Client: The target is YceD, a large ribosomal RNA subunit accumulation protein from Succinivibrionaceae, possibly just one domain of it.

Target sequence: MQKVKIPQKVDPRYTAAKRLDYVGIIPKEKLERLQGIVEEIVEDAEVRLTFGVDLQGITAIEGSVGTAVKCVCQRCGELFDLKLNSEIRYTPDLKKVEELGLEDLYDYVEVDEFGEVDLYQILEDELILSLPSSPRHEDADCPEGGKEWVAGEFIEPEKANPFAVLSKLKSK

Starting minibinder sequence: VERILELFRRILDRLPNRRRRRRLEEFIERFEEFLRDHEGDDAEARRMIRFAIRVVLAFARRRR

Co-folded model of the target and the binder:
């Protein structure tokens, strides 16, 4: 199976004017930030992007990004496989989106000094943000529930509990 | 944990993209809620804190 790398940077307005689409991958070796979070990236990220201008004249980048990773289950501590997928709908047209009241439908992407967007960076952001806040097996699949702890050597969680510290921050 | 939240807030201030800012804020809130609901298991709490630190560091390492 031939898999084509998507371009790392594109001019989104030019690409949308040409109505170019990309179906391809980001090599998993390029996902260095995600690799720093998860134990293993199992496959290259699969990407589908459609560039166009919608009926209201907004430049739109739509599509999806997905991959598979191995994570440490936060409940039991064992490795498990997790699929990541995020659907995207970006625009460089912040002012127009705000004027039309469409801020909840589009995400603004910044273009650089050359008018380009770094697709690898923003799609890696998407993958990172698609991670659950506490990755773990589905409740039915977690082997032992994951609520084992080493008694006797750790200060009671209430003192070292991040929630206790966070309560100080939240109660303001 | 307090330093983790401070680092998250600093990263939020540097994210001009509203969606990514909002999603990182949602991540922080879900992280806080999960820790609140997960009373009494120190090992699990430590794993969650370590995971959150890794996420923060990943956003600090964004390429130009």
């Amino acid at each position: 199976m031939q898999k084509v790398k998507i371009p790392q940077k594109v001019d989104p307005r030019y690409t949308a004017a040409k109505r170019l689409d990309y179906v391809g991958i980001i090599p998993k070796e390029k996902l260095e930030r995600l690799q720093g979070i998860v134990e293993e990236i199992v496959e290259d990220a699969e990407v589908r992007l459609t560039f166009g201008v919608d009926l209201q004249g907004i430049t739109a980048i739509e599509g999806s990004v997905g991959t598979a990773v191995k994570c440490v289950c936060q409940r039991c501590g064992e490795l498990f496989d997790l699929k990541l997928n995020s659907e995207i709908r970006y625009t460089p047209d912040l002012k127009k989106v705000e004027e039309l009241g469409l801020e909840d439908l589009y995400d603004y992407v910044e273009v650089d000094e050359f008018g380009e967007v770094d697709l690898y960076q923003i799609l890696e952001d998407e993958l990172i943000l698609s991670l659950p806040s506490s990755p773990r097996h589905e409740d039915a699949d977690c082997p032992e529930g994951g609520k084992e702890w080493v008694a006797g050597e750790f200060i009671e969680p209430e003192k070292a509990n991040p929630f206790a510290v966070l309560s100080k921050l939240k109660s303001k | 944990v307090e330093r983790i939240l401070e680092l998250f807030r600093r990263i939020l201030d540097r994210l001009p993209n509203r969606r990514r800012r909002r999603r990182l804020e949602e991540f922080i809130e879900r992280f806080e809620e999960f820790l609140r609901d997960h009373e009494g298991d120190d090992a699990e709490a430590r794993r969650m804190i370590r995971f959150a630190i890794r996420v923060v560091l990943a956003f600090a390492r964004r390429r130009r």

What is the site like?

Consultant: On the target, hydrophobic I37, I128, L129 and L131 lie near acidic D125 and E126, with loops around Q74 and S133 completing the site. The binder meets it mainly with its second and third helices. All structures and binding effects here are a model's predictions, presumably reasonable guesses, and none is measured.

Client: What does L7F do? L7, in the binder's first helix, has no consistent contact with the target.

Consultant: The variant is predicted to bind about as tightly as the start, which remains the incumbent, our best design so far. The binder settles differently, but F7 also stays clear of the target.

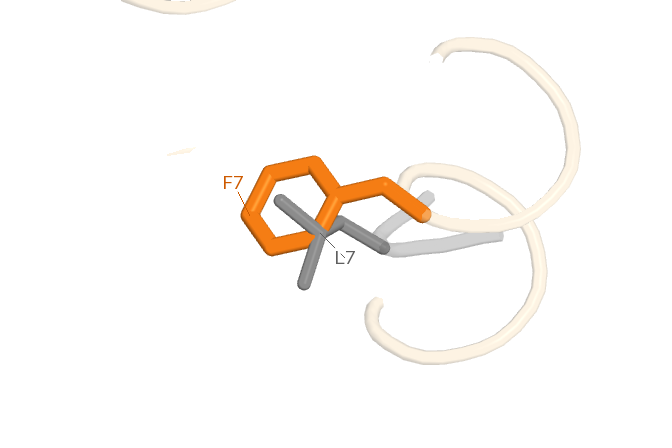
L7F, with the old binder overlaid on the new pose and no target residue near enough to draw; close-ups show old side chains gray, new ones orange and target residues blue. These views use one predicted model apiece and draw its polar contacts as dashes; a bond that most other predictions lack is treated as absent in the text.

Client: And F27T+E44W? F27, in the second helix, rests on target S133. E44, in the third, lies against target Q74 and R75 and forms a salt bridge with R136.

Consultant: This pair is predicted to bind more weakly and is dropped. Its placement is too uncertain to read contacts from. Losing the ring, losing the charge or adding tryptophan's bulk could each be responsible.

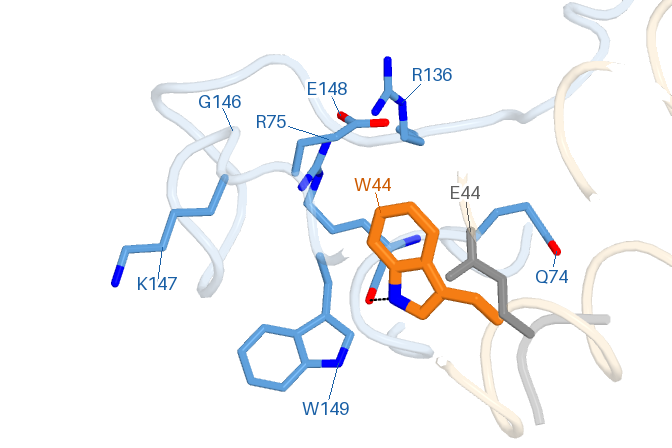
E44W with target Q74, R75, R136 and W149.

Client: What about E44M, replacing that salt-bridging glutamate alone?

Consultant: Predicted binding is essentially unchanged, so the incumbent stays. M44 leans on target R75 without pairing with R136, which suggests that this salt bridge is dispensable.

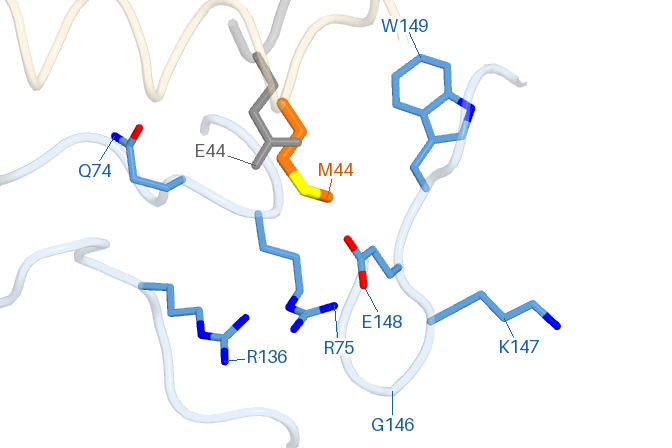
E44M with target Q74, R75 and R136.

Client: Next is F51T. F51, in the third helix, nestles against target I37, L131 and P135.

Consultant: It is predicted to bind much more weakly, and F51 stays. No reliable arrangement emerges, but a small, polar threonine probably cannot cover the hydrophobic patch that the ring covers.

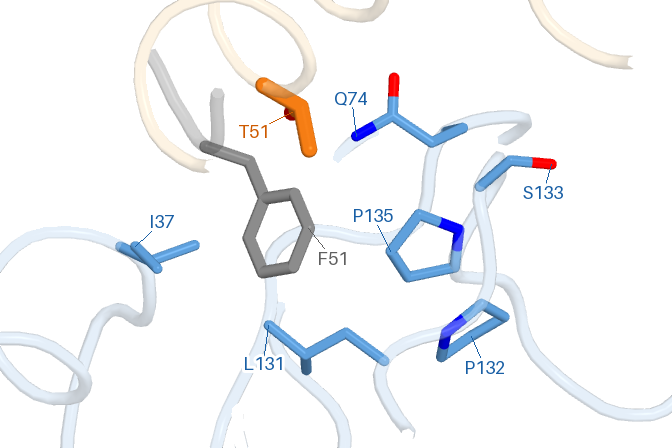
F51T with target I37, L131 and P135.

Client: How about F51L+R62N? Besides that ring, it replaces R62 in the binder's tail, which touches target Q121, pairs with D125 and sits against the like-charged R33.

Consultant: The variant is predicted to bind more weakly and is set aside, with its position on the target uncertain. Leucine may fill the patch less well, and asparagine cannot form the salt bridge, but the two effects cannot be separated.

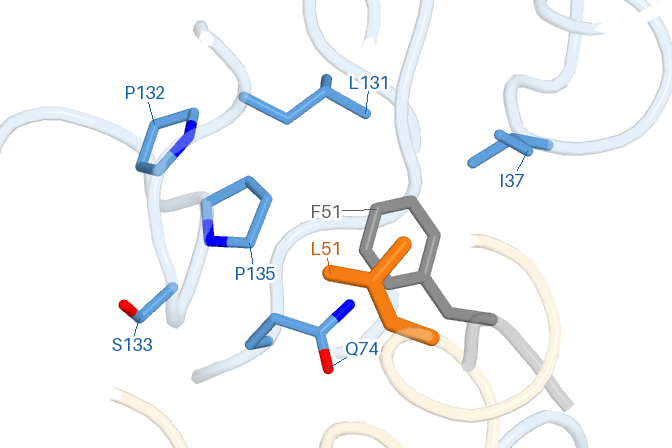
F51L with target I37, L131 and P135.

Client: And P16V+L35F? P16, in a binder loop, touches target E110, while L35 in the second helix has no regular partner on the target.

Consultant: It is predicted to bind about as well as the incumbent, which stands. Neither new side chain holds a target contact, so the touch on E110 seems to matter little.

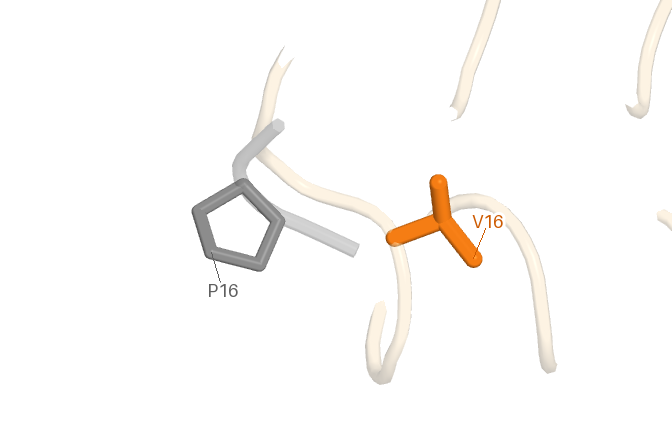
P16V, with the old binder overlaid on the new pose and no target residue near enough to draw.

Client: What of F31S+F59A? F31, in the second helix, makes no lasting target contact. F59, in the third, lies across target D125, I128 and L129.

Consultant: Predicted binding holds level, and neither substitution is kept. A59 reaches only target L129, while S31 hydrogen-bonds to S133 and binder R19 trades target D107 for D125. Gains may offset losses, so this does not show that F59 is expendable.

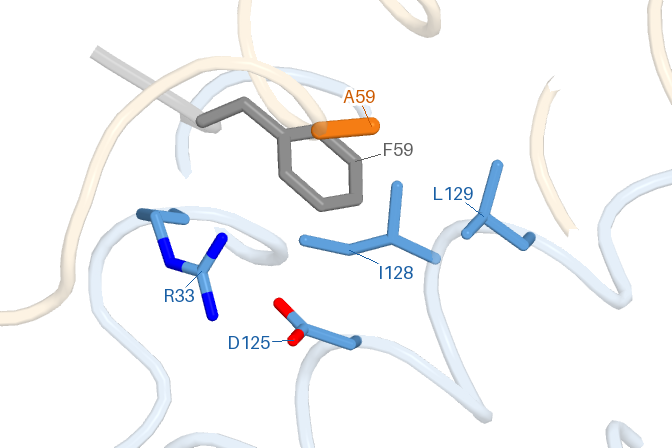
F59A with target D125, I128 and L129.

Client: Then G40S+R62Q? G40 is in a binder loop with no persistent target contact, and R62 has its salt bridge to target D125.

Consultant: This one is predicted to bind more weakly, so the incumbent remains. The modelled complex is too doubtful to interpret. Losing the charge at 62 is a plausible cause, but so is losing glycine's flexibility in the loop.

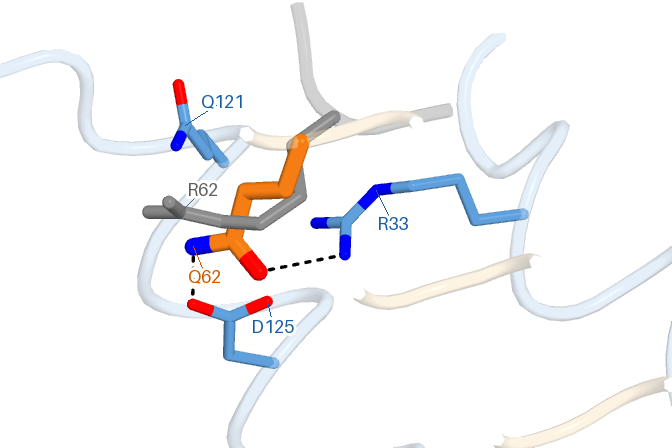
R62Q with target R33, Q121 and D125.

Client: What happens with R20L+M48E? R20, in the second helix, touches target I122 and L129 and pairs with D125. M48, in the third, contacts target Q74 and S134, and its backbone hydrogen-bonds to Q74.

Consultant: The pair is predicted to bind more tightly and becomes the incumbent. L20 rests on target D125 and L129. E48 keeps the Q74 contacts, hydrogen-bonds to S134 and forms a salt bridge with R136. Binder R63 also pairs with target D118. Leucine may suit the hydrophobic L129, but neither substitution can take the credit alone.

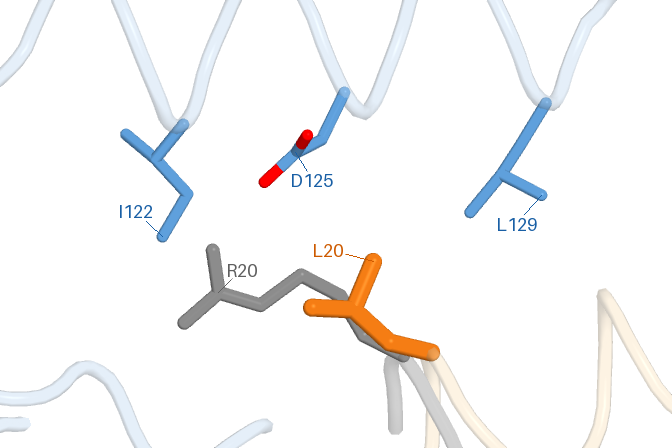
R20L with target I122, D125 and L129.

Client: From there, R3H+E48A? R3, in the first helix, keeps no contact with the target, and E48 has those new bonds to target S134 and R136.

Consultant: It is predicted to bind more tightly still, and both substitutions carry forward. H3 stays off the target, and A48 retains only the backbone hydrogen bond to Q74. The contacts do not explain the gain. Perhaps a small side chain fits better here, though R3H may also contribute.

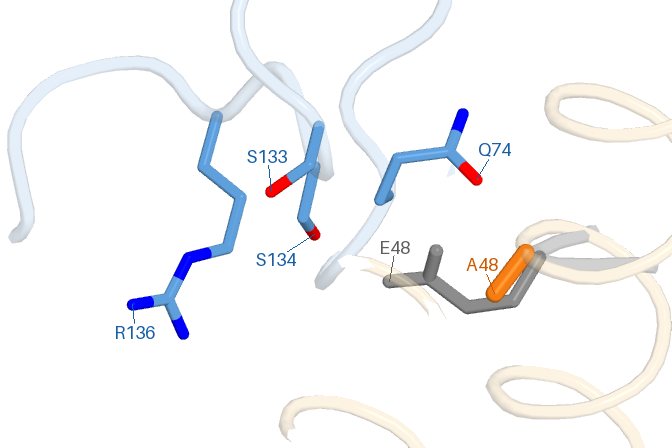
E48A with target Q74, S134 and R136.

Client: What about F51P? In the incumbent, F51 touches target Q74 as well as I37, L131 and P135.

Consultant: The prediction is that it binds far more weakly, and it is discarded. P51 has no stable hold on the target, and binder A48 loses its bond to Q74. Proline presumably leaves the hydrophobic patch uncovered and, lacking a backbone NH, may also distort the helix.

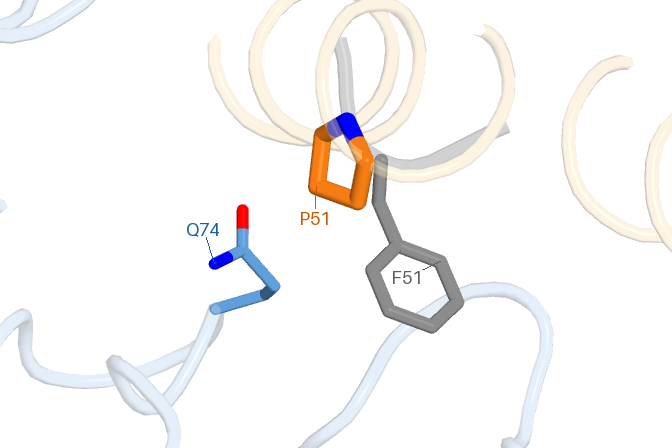
F51P beside target Q74, with the old binder overlaid on the new pose.

Client: And L20K+R63E? L20 sits on target D125 and L129, and the backbone of R63, in the tail, hydrogen-bonds to target Q121.

Consultant: This variant is predicted to bind much more weakly and is not kept. K20 only grazes target D125, and E63 scarcely reaches Q121. A glutamate near the acidic D118 and D125 may be repelled, and lysine may replace leucine's packing poorly; their shares are unknown.

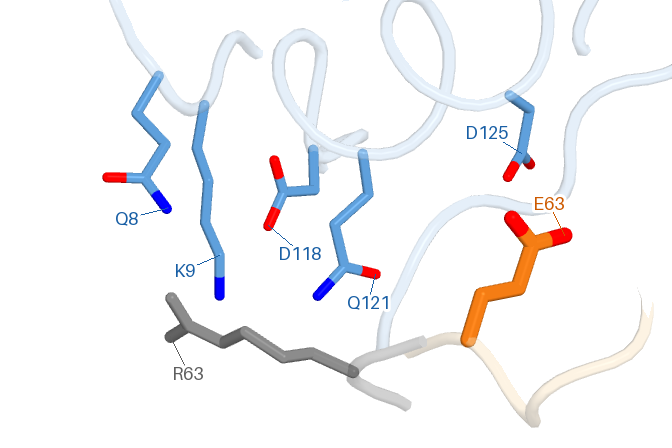
R63E with target D118, Q121 and D125.

Client: How does F27W fare? F27 still rests on target S133.

Consultant: With tryptophan, the design is predicted to bind more tightly, making it the new incumbent. W27 lies against target P132 and S133 and hydrogen-bonds to the backbone of L131. The indole offers a broader face and an NH donor that phenylalanine lacks, which probably suits this loop. Binder R23 also gains a salt bridge with target D107.

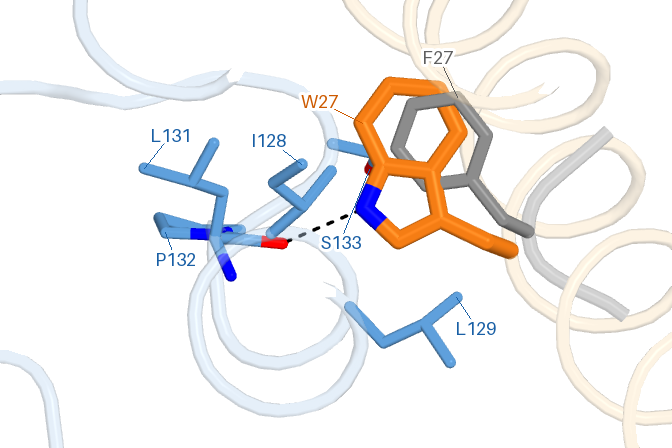
F27W with target L131, P132 and S133.

Client: Next, R18K+A48E. R18, in the second helix, just brushes target E103, and A48 has its backbone bond to target Q74.

Consultant: Together they are predicted to bind far more weakly, so the incumbent holds. K18 brushes E103 much as before, and E48 regains its bonds to target S134 and R136. However, the binder moves, and W27 loses its hydrogen bond to target L131. Position 48 looks the likelier cause, though the pair cannot settle that.

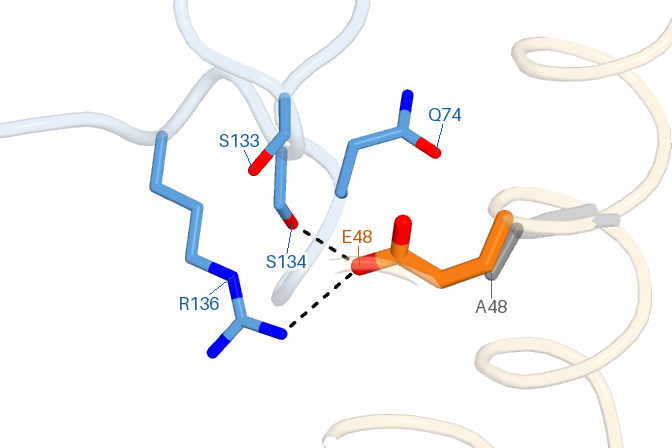
A48E with target Q74, S134 and R136, the old binder overlaid on the new pose.

Client: And A48E alone, replacing the same alanine beside target Q74?

Consultant: It too is predicted to bind much more weakly, and A48 stays. E48 again bonds to target S134 and R136, but binder N17 loses its hold on target Y108, and binder R23 its salt bridge with D107. Glutamate alone therefore accounts for a large predicted loss. Its local bonds may not repay the cost of shedding water and repositioning the binder.

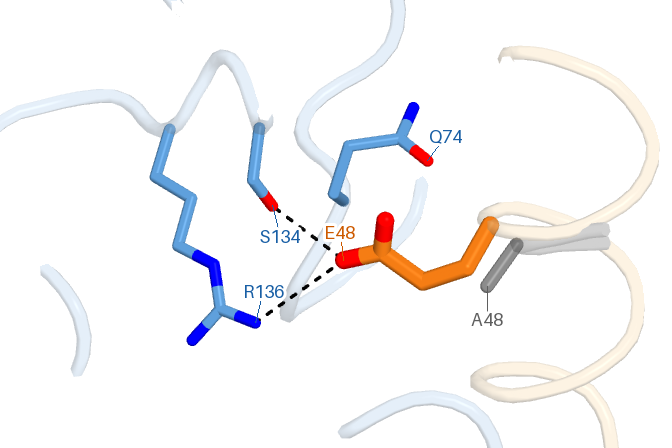
A48E alone with target Q74, S134 and R136, the old binder overlaid on the new pose.

Client: What about R23V+R62E? R23, in the second helix, pairs with target D107 and E126 and touches L129. R62 pairs with target D125, close to Q121 and R33.

Consultant: That combination is predicted to bind far more weakly and is dropped. V23 keeps only the L129 contact, and E62 hardly meets R33 or Q121. Stripping positive charge from a face that meets acidic residues is the likely problem, although neither substitution is isolated.

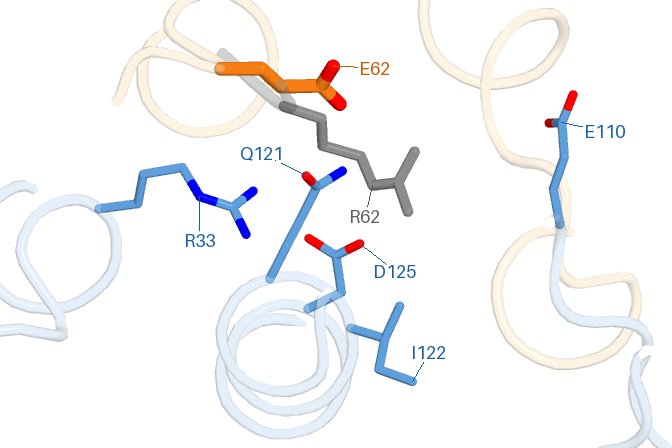
R62E with target R33, Q121 and D125.

Client: And V56A? V56 is in the third helix, without any sustained target contact.

Consultant: It is predicted to bind more weakly, so valine stays. A56 does not engage the target either, but binder F59 loses contact with target D125, and binder N17 its hydrogen bond to Y108. The effect looks indirect; valine may support the binder's own packing.

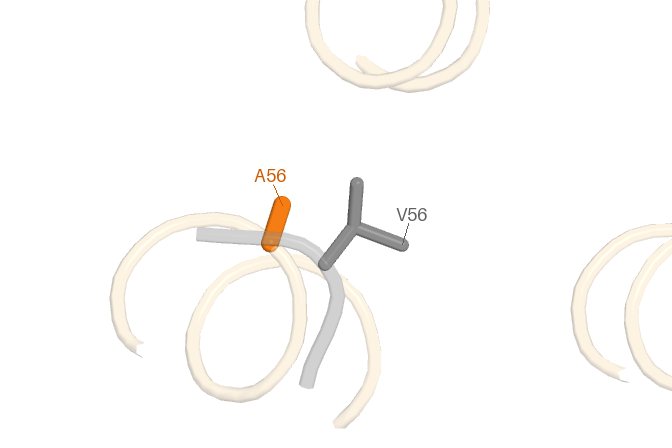
V56A, with no target residue near enough to draw.

Client: Which design is best overall?

Consultant: The one carrying R3H+R20L+F27W+M48A relative to the start. It is predicted to bind far more tightly than the starting design, with a confidently modelled interface.

Final sequence: VEHILELFRRILDRLPNRRLRRRLEEWIERFEEFLRDHEGDDAEARRAIRFAIRVVLAFARRRR

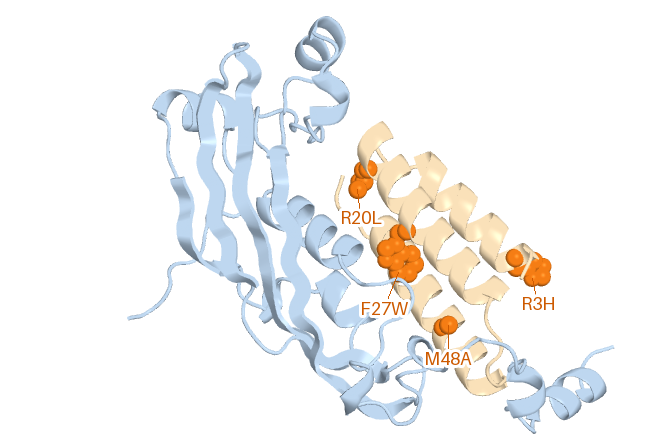
The final complex, with the target pale blue, the binder pale orange and side chains that differ from the start as orange spheres.

Client: So what does this target want from a binder?

Consultant: The predictions favor phenylalanine at binder position 51, covering target I37, L131 and P135, with V55 and F59 extending the hydrophobic face. They favor tryptophan at 27, to lie along the target loop and hydrogen-bond to its backbone, and alanine over glutamate at 48, beside target Q74. Arginines at binder positions 23, 62 and 63 appear to suit the target's D107, E126, D125 and D118, and leucine at 20 is preferred, though that evidence comes from paired substitutions. Binder positions 7, 16, 35 and 44 tolerate some change.

They disfavor threonine or proline at 51, acidic residues in the tail and trimming V56. They also warn against valuing a salt bridge for its own sake: E48 makes one, yet the design with alanine there is predicted to bind much more tightly.